Binder mutations at an interface with 2-aminomuconate deaminase

The target is 2-aminomuconate deaminase from Pseudomonadota.

Target sequence: MKPFEATITAVPTRTGEVVIPVELRADVDQFHYAPARRAGDFVYLSGIVAANGETKPMNAEGFRLELRRVFTLIARLLHACGARLEDVVELQMFHVFGSDRLALDKAGQLAVIAAVRDEFFAAPYPAAVELAVAELNPDGGLVEIKATAFAPLPG

Starting binder sequence: DDDDLDDEDIALLIRAFVYAFAKALIRASEEDKKEILEAIESVLSILDEEQKKLFEEFMEEYKKN

Co-folded model of the target and the binder:
Amino acid sequence: MKPFEATITAVPTRTGEVVIPVELRADVDQFHYAPARRAGDFVYLSGIVAANGETKPMNAEGFRLELRRVFTLIARLLHACGARLEDVVELQMFHVFGSDRLALDKAGQLAVIAAVRDEFFAAPYPAAVELAVAELNPDGGLVEIKATAFAPLPG
Amino acid sequence: DDDDLDDEDIALLIRAFVYAFAKALIRASEEDKKEILEAIESVLSILDEEQKKLFEEFMEEYKKN
Repeated sequence: MKPFEATITAVPTRTGEVVIPVELRADVDQFHYAPARRAGDFVYLSGIVAANGETKPMNAEGFRLELRRVFTLIARLLHACGARLEDVVELQMFHVFGSDRLALDKAGQLAVIAAVRDEFFAAPYPAAVELAVAELNPDGGLVEIKATAFAPLPG
Repeated sequence: DDDDLDDEDIALLIRAFVYAFAKALIRASEEDKKEILEAIESVLSILDEEQKKLFEEFMEEYKKN
């Protein structure tokens, strides 16, 4: 679609492209990372963090909204690279449990994440790894989600 | 035209756009806000009435949370 493409900067590389949505341009300029990078048939997304930078506690509904923002941004980046959510072959998820910024125990936090993820990914599901970390780079981050897709271009 | 997205894909992208821009507008400098608002206007200019309704619904969802 032309209008969504107008909000995307595509930067050619030797093996594909980097795509930079307008809402992430300041972050790219500051932190020097590619939001999504196509290399041949593969699309590599940077990790996207739910609940970054805010000092106030978040309830479960706010956390669901943040998770939906993350998964819809993944979809937006994939589409910008000519891929779709069903092309995702691997998800990596890095959790911060017991944060004072979310009043859920580990099981509750995982249940909310899984329920929102199921809104976007259906069987046969991507390969996945999930693990806990002490903290994420953005202050107050609760989970970082990184997707990789296999999406050959039509030929 | 074979590059048309289906209705589900379009709704997903509208949702992504709303969430990303609503958050970005809260945190952006005044210079970056201008660029973000121009992108919003660009997208709205080509949405049909049902798609504009979806845009509004997702904006209200974001504001309530």

All structures and outcomes here are computed rather than measured, with each effect on binding inferred from how a predicted interface scores.

Mutant 1. The mutation Ile26→Lys falls in helix 1 of the binder, where isoleucine has no consistent contact with the target. The mutant scores about level with the parent, meaning the best design so far. Lysine finds no steady partner either, which probably explains why the added charge matters so little. The starting design remains the parent.

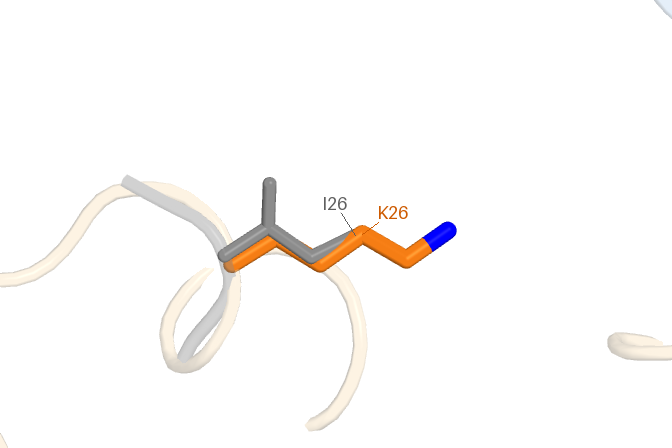
Ile26→Lys, with the old side chain gray and the new one orange; target residues, blue in other close-ups, are too distant to appear. Dashes in these pictures mark polar contacts in a single prediction; the text counts only contacts that most of the models share.

Mutant 2. Asp6→Pro changes the binder's opening loop, and Ile14→Val changes helix 1. The old residues only graze target Arg84 and Phe4, respectively. This pair scores below the parent and is dropped. It has no reliable predicted placement on the target. Proline restricts the backbone and valine removes hydrophobic bulk, so either might disturb the binder's own structure.

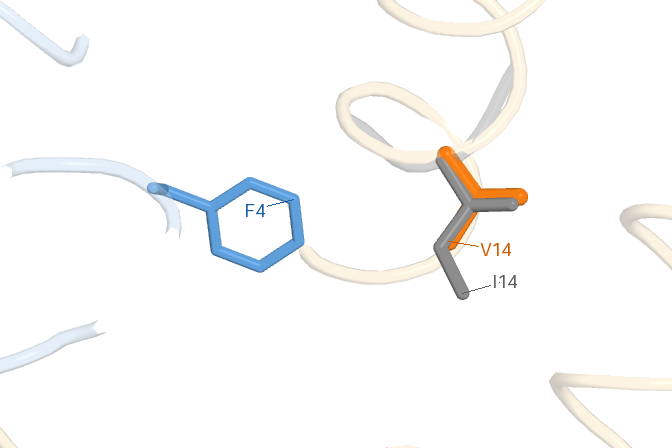
Binder Ile14→Val beside target Phe4.

Mutant 3. Phe17→Ile in helix 1 comes with Glu35→Leu in helix 2. Phe17 rests against target Thr7, while Glu35 touches target Val22 and forms a salt bridge with Arg25. The mutant scores above the parent and replaces it. In a shifted pose, Ile17 meets target Phe4, Glu23 and Arg76, and Leu35 has no lasting contact. Binder Arg27 gains a salt bridge to target Asp27, while binder Asp9 loses one to target Arg84. The compact isoleucine may let helix 1 settle more snugly, though neither mutation is tested alone.

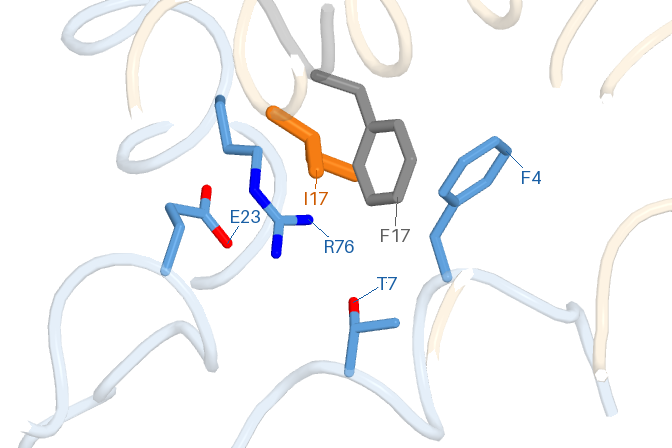
Binder Phe17→Ile among target Phe4, Thr7, Glu23 and Arg76.

Mutant 4. Helix 1 receives Leu13→Asn, Tyr19→Asp and Phe21→Tyr. In the parent, Leu13 lies against target Phe4, Arg76 and His79, Tyr19 against target Leu65, Arg68 and Arg69, and Phe21 against target Glu23. The combination scores far below the parent and is discarded. No convincing complex is predicted. Exchanging two large packing residues for short polar ones plausibly strips away buried surface, but the blame cannot be apportioned.

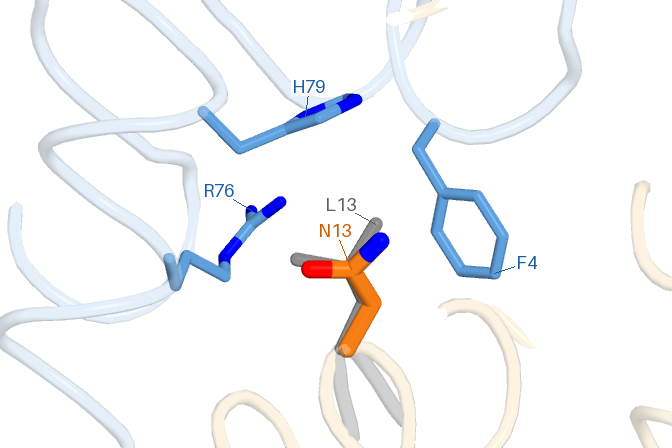
Binder Leu13→Asn, laid onto the parent's pose, with target Phe4, Arg76 and His79.

Mutant 5. Leu13→Pro and Ala16→Glu in helix 1 accompany Ala39→Val in helix 2. Leu13 contacts target Phe4, Arg76 and His79, Ala16 sits against target Thr72 and Arg76, and Ala39 just brushes target Val22. Scoring far below the parent, the mutant is set aside. Its position on the target is uncertain. Proline tends to break helices, and glutamate may be hard to accommodate where a methyl group sat; either could contribute.

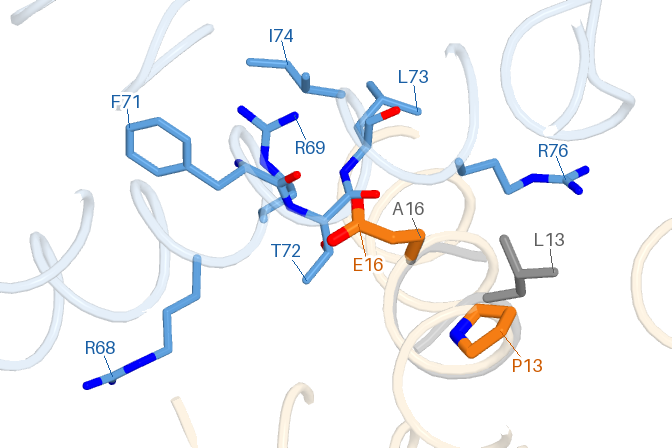
Binder Ala16→Glu and Leu13→Pro, laid onto the parent's pose, near target Arg69, Thr72, Leu73 and Arg76.

Mutant 6. Lys23→Gln alters a helix 1 residue that forms salt bridges with target Glu54 and Glu66, hydrogen-bonds to the backbone of Asn52, and lies against the similarly charged Arg69. This mutant scores far below the parent, which stays. The prediction no longer settles on a bound arrangement. Glutamine probably gives up the charge pairing without offering enough in exchange.

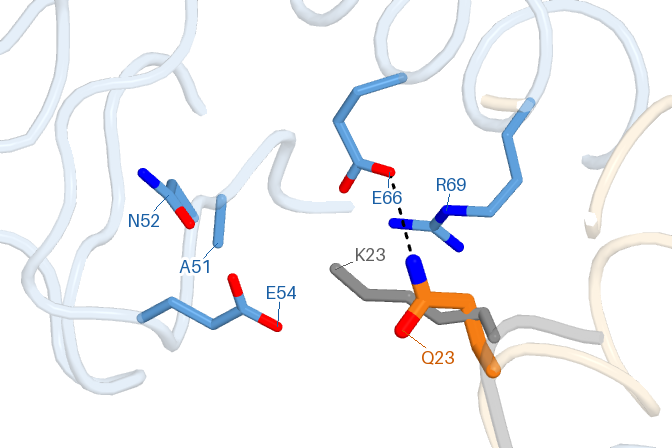
Binder Lys23→Gln with target Ala51, Asn52, Glu54, Glu66 and Arg69.

Mutant 7. Tyr19→Lys and Lys23→Met in helix 1 are joined by Ile46→Phe in helix 2. Tyr19 covers target Leu65, Arg68 and Arg69, Lys23 pairs with target Glu54 and Glu66, and Ile46 touches target Pro3. The result scores far below the parent and is not kept. It cannot be placed with confidence. A lysine at position 19 may be repelled by the two target arginines, and methionine cannot make salt bridges, but these effects are not separated.

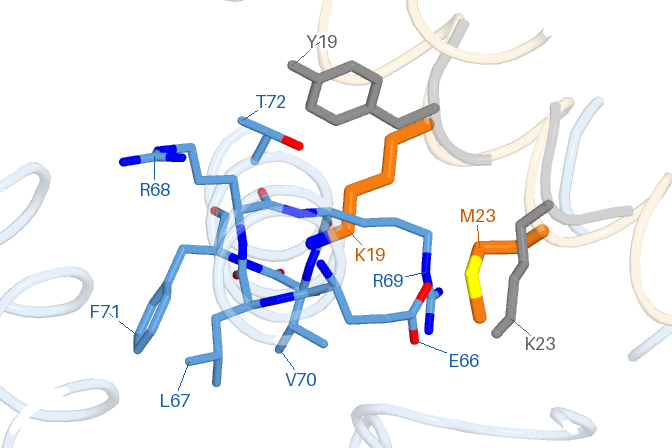
Binder Lys23→Met and Tyr19→Lys, laid onto the parent's pose, near target Glu66, Arg68, Arg69 and Thr72.

Mutant 8. Ala16→Tyr and Lys23→Leu replace the small residue beside target Thr72 and Arg76 and the lysine that pairs with target Glu54 and Glu66. Together they score below the parent, so neither is retained. The binder moves: Tyr16 meets target Glu23, Arg69 and Leu73, hydrogen-bonding to Arg69, and Leu23 meets target Gly62 and Glu66. Binder Ile17 loses target Arg76, and binder Phe21 loses target Glu23. The new contacts apparently do not repay those displaced.

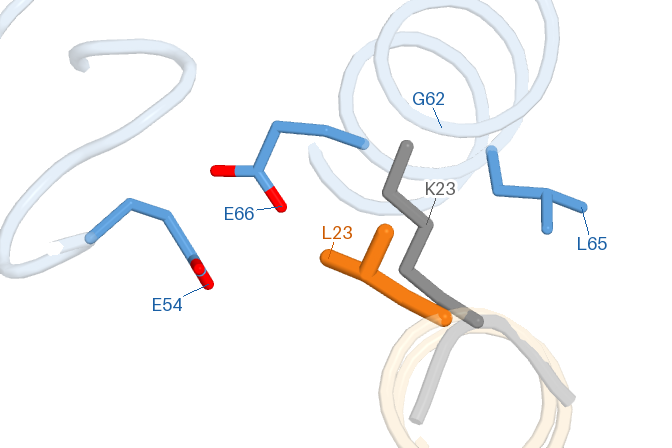
Binder Lys23→Leu, with the parent laid onto the new pose, near target Glu54, Gly62, Leu65 and Glu66.

Mutant 9. The mutations are Ala20→Asn in helix 1, Leu35→Glu in helix 2 and Asn65→Met at the binder's C-terminus. Ala20 touches target Glu23, Leu35 has no steady partner, and Asn65 touches target Leu65. This set scores above the parent and is carried forward. Asn20 keeps target Glu23, adds Arg69 and Leu73, and hydrogen-bonds to Arg69. Met65 spans target Glu61 and Leu65, while the restored Glu35 makes no consistent contact. The longer reach at positions 20 and 65 may help, although no single mutation can take the credit.

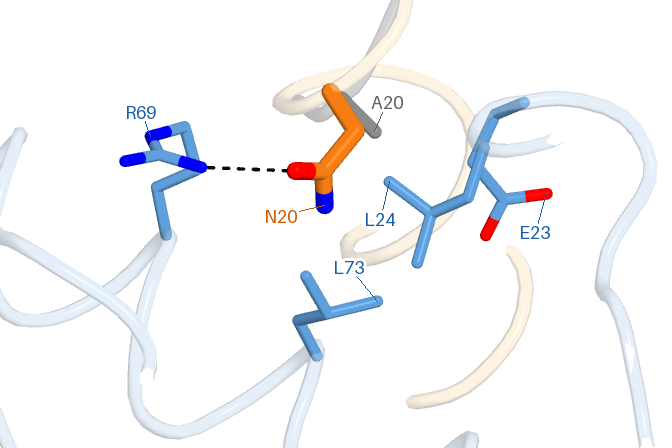
Binder Ala20→Asn with target Glu23, Leu24, Arg69 and Leu73.

Mutant 10. Asp2→Gln removes a negative charge from the binder's opening loop, where aspartate makes only glancing contact with target Lys2. The mutant scores far below the parent and is dropped. Gln2 lies against target Gly82, but the contacts do not explain so large a fall.

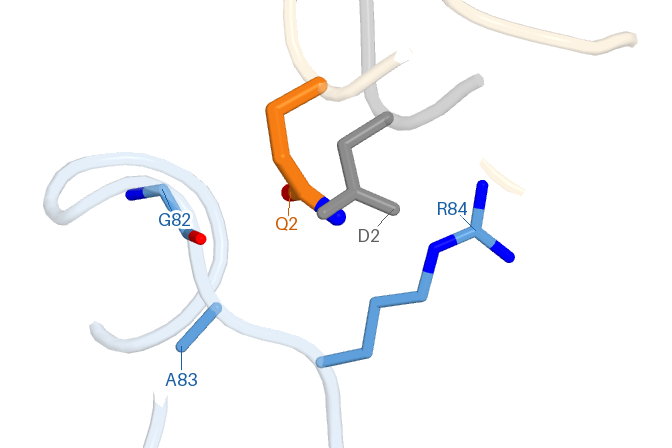
Binder Asp2→Gln near target Gly82, Ala83 and Arg84.

Mutant 11. Asp9→Glu lengthens a helix 1 side chain that has no regular target contact in this parent. Mutant and parent score about the same, and the parent stays. Glutamate also lacks a steady partner, so keeping the charge while adding a methylene group seems to matter little.

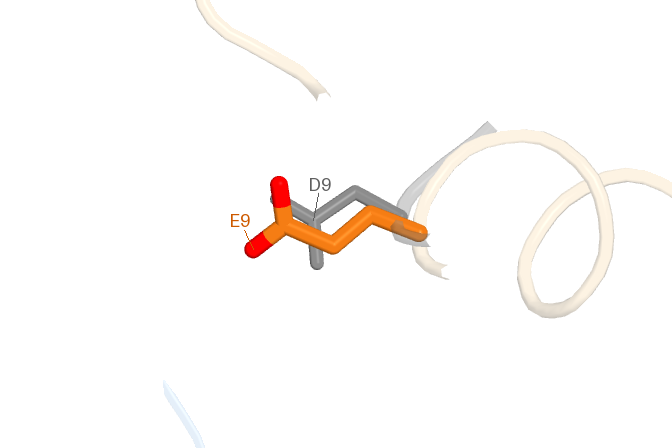
Binder Asp9→Glu, with no target residue near enough to draw.

Mutant 12. Asn20→Asp changes the binder residue that sits among target Glu23, Arg69 and Leu73 and hydrogen-bonds to Arg69. It scores far below the parent, and asparagine is retained. No dependable pose emerges. Because the two side chains are nearly the same shape, charge is the likely cause: aspartate might attract target Arg69, but it would also press a carboxylate against target Glu23.

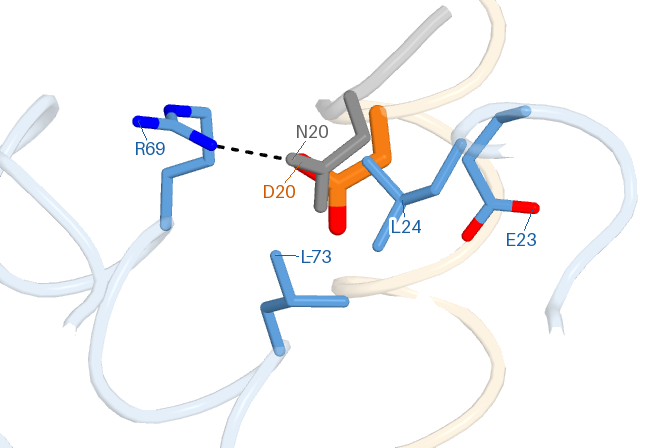
Binder Asn20→Asp amid target Glu23, Leu24, Arg69 and Leu73.

Mutant 13. Lys23→Tyr replaces a lysine that now pairs with target Glu66, hydrogen-bonds to the backbone of Ala51 and still lies beside Arg69. The mutant scores far above the parent and takes its place. The pose adjusts, with Tyr23 resting on target Arg69 and binder Asn20 adding a hydrogen bond to that arginine's backbone. Relief of charge repulsion is unlikely to be the whole reason, since neutral glutamine fares badly in an earlier parent. The aromatic ring probably also supplies a broad surface for the arginine.

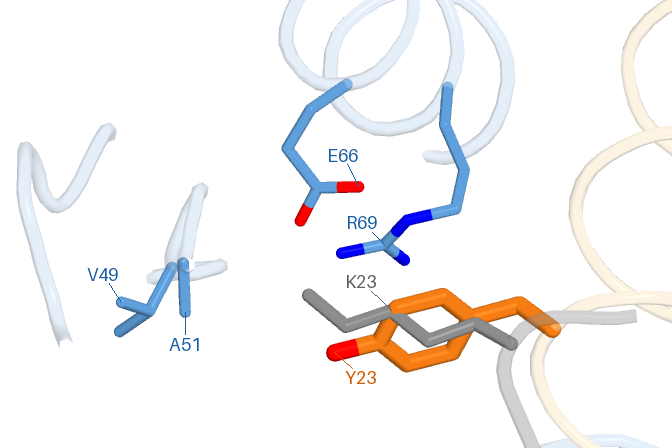
Binder Lys23→Tyr with target Val49, Ala51, Glu66 and Arg69.

Mutant 14. Ala39→Ser adds a hydroxyl in helix 2, where alanine skims target Thr7 and Val22. It scores below the parent and is not adopted. Serine only grazes target Val22 and Arg25, but the binder shifts, and its Asp9 and Leu12 lose target His79 and Phe120, respectively. The local contacts explain little; serine's weaker preference for helices may play a part.

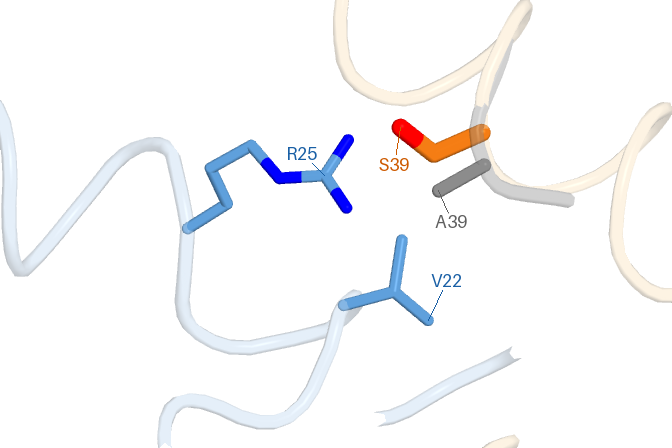
Binder Ala39→Ser, with the parent laid onto the new pose, beside target Val22 and Arg25.

Mutant 15. Ser42→Glu alters a helix 2 residue in marginal contact with target Ala6. The mutant scores far below the parent, which is kept. Glu42 reaches target Val22 and forms a salt bridge with Arg25, yet the pose changes, separating binder Leu5, Asp9 and Leu12 from target Pro3, His79 and Ala75, respectively. The new salt bridge may come at the cost of a better overall fit.

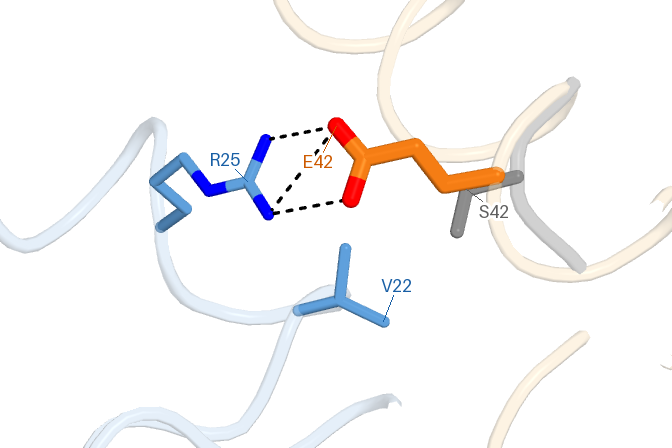
Binder Ser42→Glu, with the parent laid onto the new pose, near target Val22 and Arg25.

Mutant 16. Leu5→His in the opening loop is combined with Leu12→Tyr and Tyr23→Glu in helix 1. Leu5 touches target Pro3, Leu12 fits against target Ala75 and Phe120, and Tyr23 covers target Arg69. The trio scores far below the parent and is discarded. The modelled placement is unreliable. Crowding at position 12 and loss of the ring at 23 are both plausible causes.

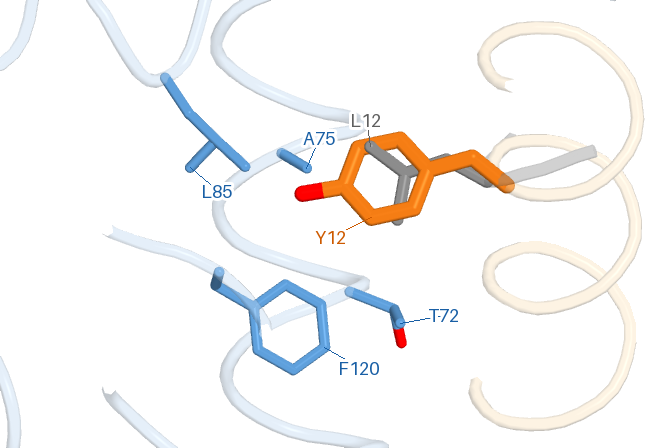
Binder Leu12→Tyr with target Thr72, Ala75, Leu85 and Phe120.

Mutant 17. Leu5→Trp enlarges the binder loop residue next to target Pro3. It scores roughly even with the parent, so leucine stays. Tryptophan keeps target Pro3 and extends to His79 and Arg84. Extra contact from a probably flexible loop seems to add little to predicted binding.

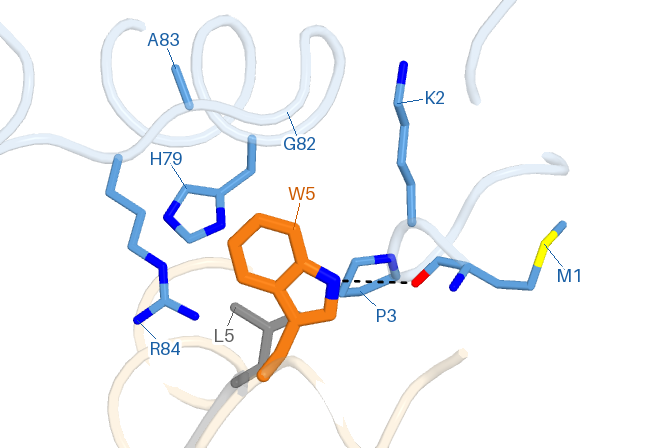
Binder Leu5→Trp near target Pro3, His79 and Arg84.

Mutant 18. Phe21→Tyr in helix 1 is paired with Leu47→His in the loop after helix 2. Phe21 contacts target Thr7, Val22 and Glu23, and Leu47 contacts target Phe4. This mutant scores far below the parent and is set aside. Tyr21 keeps target Val22 and Glu23 and hydrogen-bonds to Arg76, while His47 remains on target Phe4. Binder Asp32 loses its salt bridge to target Arg25. Both mutations bring polar groups into hydrophobic contacts, and either may be costly.

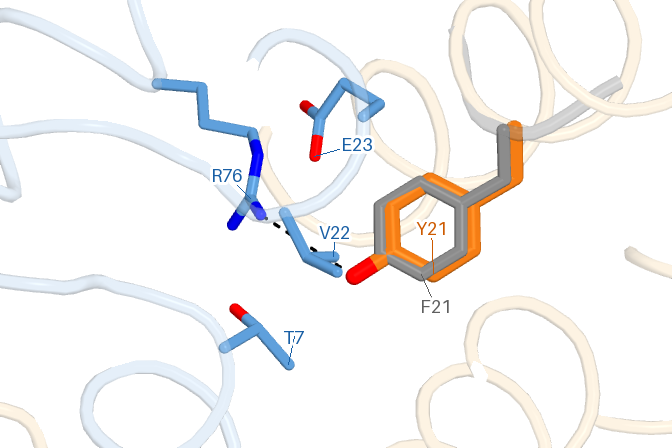
Binder Phe21→Tyr with target Thr7, Val22, Glu23 and Arg76.

Mutant 19. Asn20→His and Phe21→Asn change neighbors in helix 1. Asn20 touches target Glu23 and Leu73 and hydrogen-bonds to the side chain and backbone of Arg69; Phe21 spans target Thr7, Val22 and Glu23. The pair scores far below the parent and is dropped. His20 preserves the old contacts except the backbone hydrogen bond, whereas Asn21 holds only target Glu23. Losing the ring, that bond or both probably accounts for the fall.

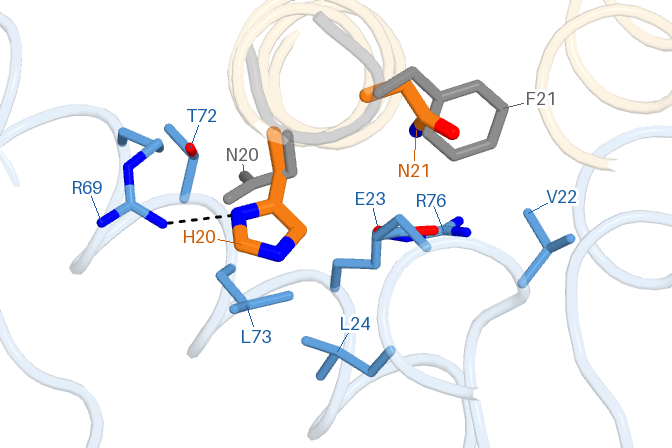
Binder Asn20→His and Phe21→Asn near target Val22, Glu23, Arg69 and Leu73.

The best design overall is mutant 13, which has a confidently predicted interface and scores far above the start. It carries Phe17→Ile, Ala20→Asn, Lys23→Tyr and Asn65→Met, with position 35 back to glutamate.

Final binder sequence: DDDDLDDEDIALLIRAIVYNFAYALIRASEEDKKEILEAIESVLSILDEEQKKLFEEFMEEYKKM

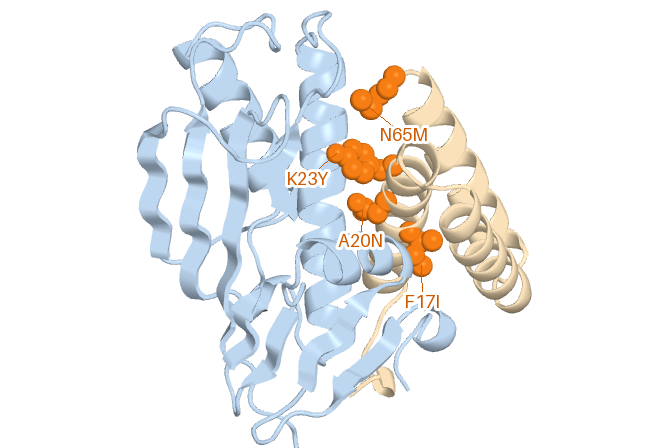
The final complex, with the target pale blue, the binder pale orange and the side chains that differ from the start as orange spheres.

Against this target, the predictions favor an interface carried by a largely hydrophobic face of helix 1. Binder Leu12 meets target Ala75 and Phe120, aliphatic Leu13 and Ile17 meet target Phe4 and Arg76, and small Ala16 fits beside target Thr72. Binder Tyr19, Asn20 and Tyr23 gather around target Arg69. Single mutations give the clearest support here, for a neutral amide over an acid at 20 and for tyrosine over lysine at 23.

Support for the remaining positions rests on combined mutations or contacts alone. Binder Phe21 offers a nonpolar ring to target Thr7 and Val22. Hydrophobic binder residues 43, 46 and 47 cover target Phe4, acidic residues 32 and 35 pair with target Arg25, and binder Tyr62 and Met65 lie against target Leu65.

The predictions disfavor aspartate at binder position 20 and glutamine at 23, as well as combinations that put proline into helix 1 or replace its large packing residues with short polar or charged ones. They also favor keeping binder Asp2, Ala39 and Ser42, where the mutations tried lower predicted binding even though the original residues hardly meet the target.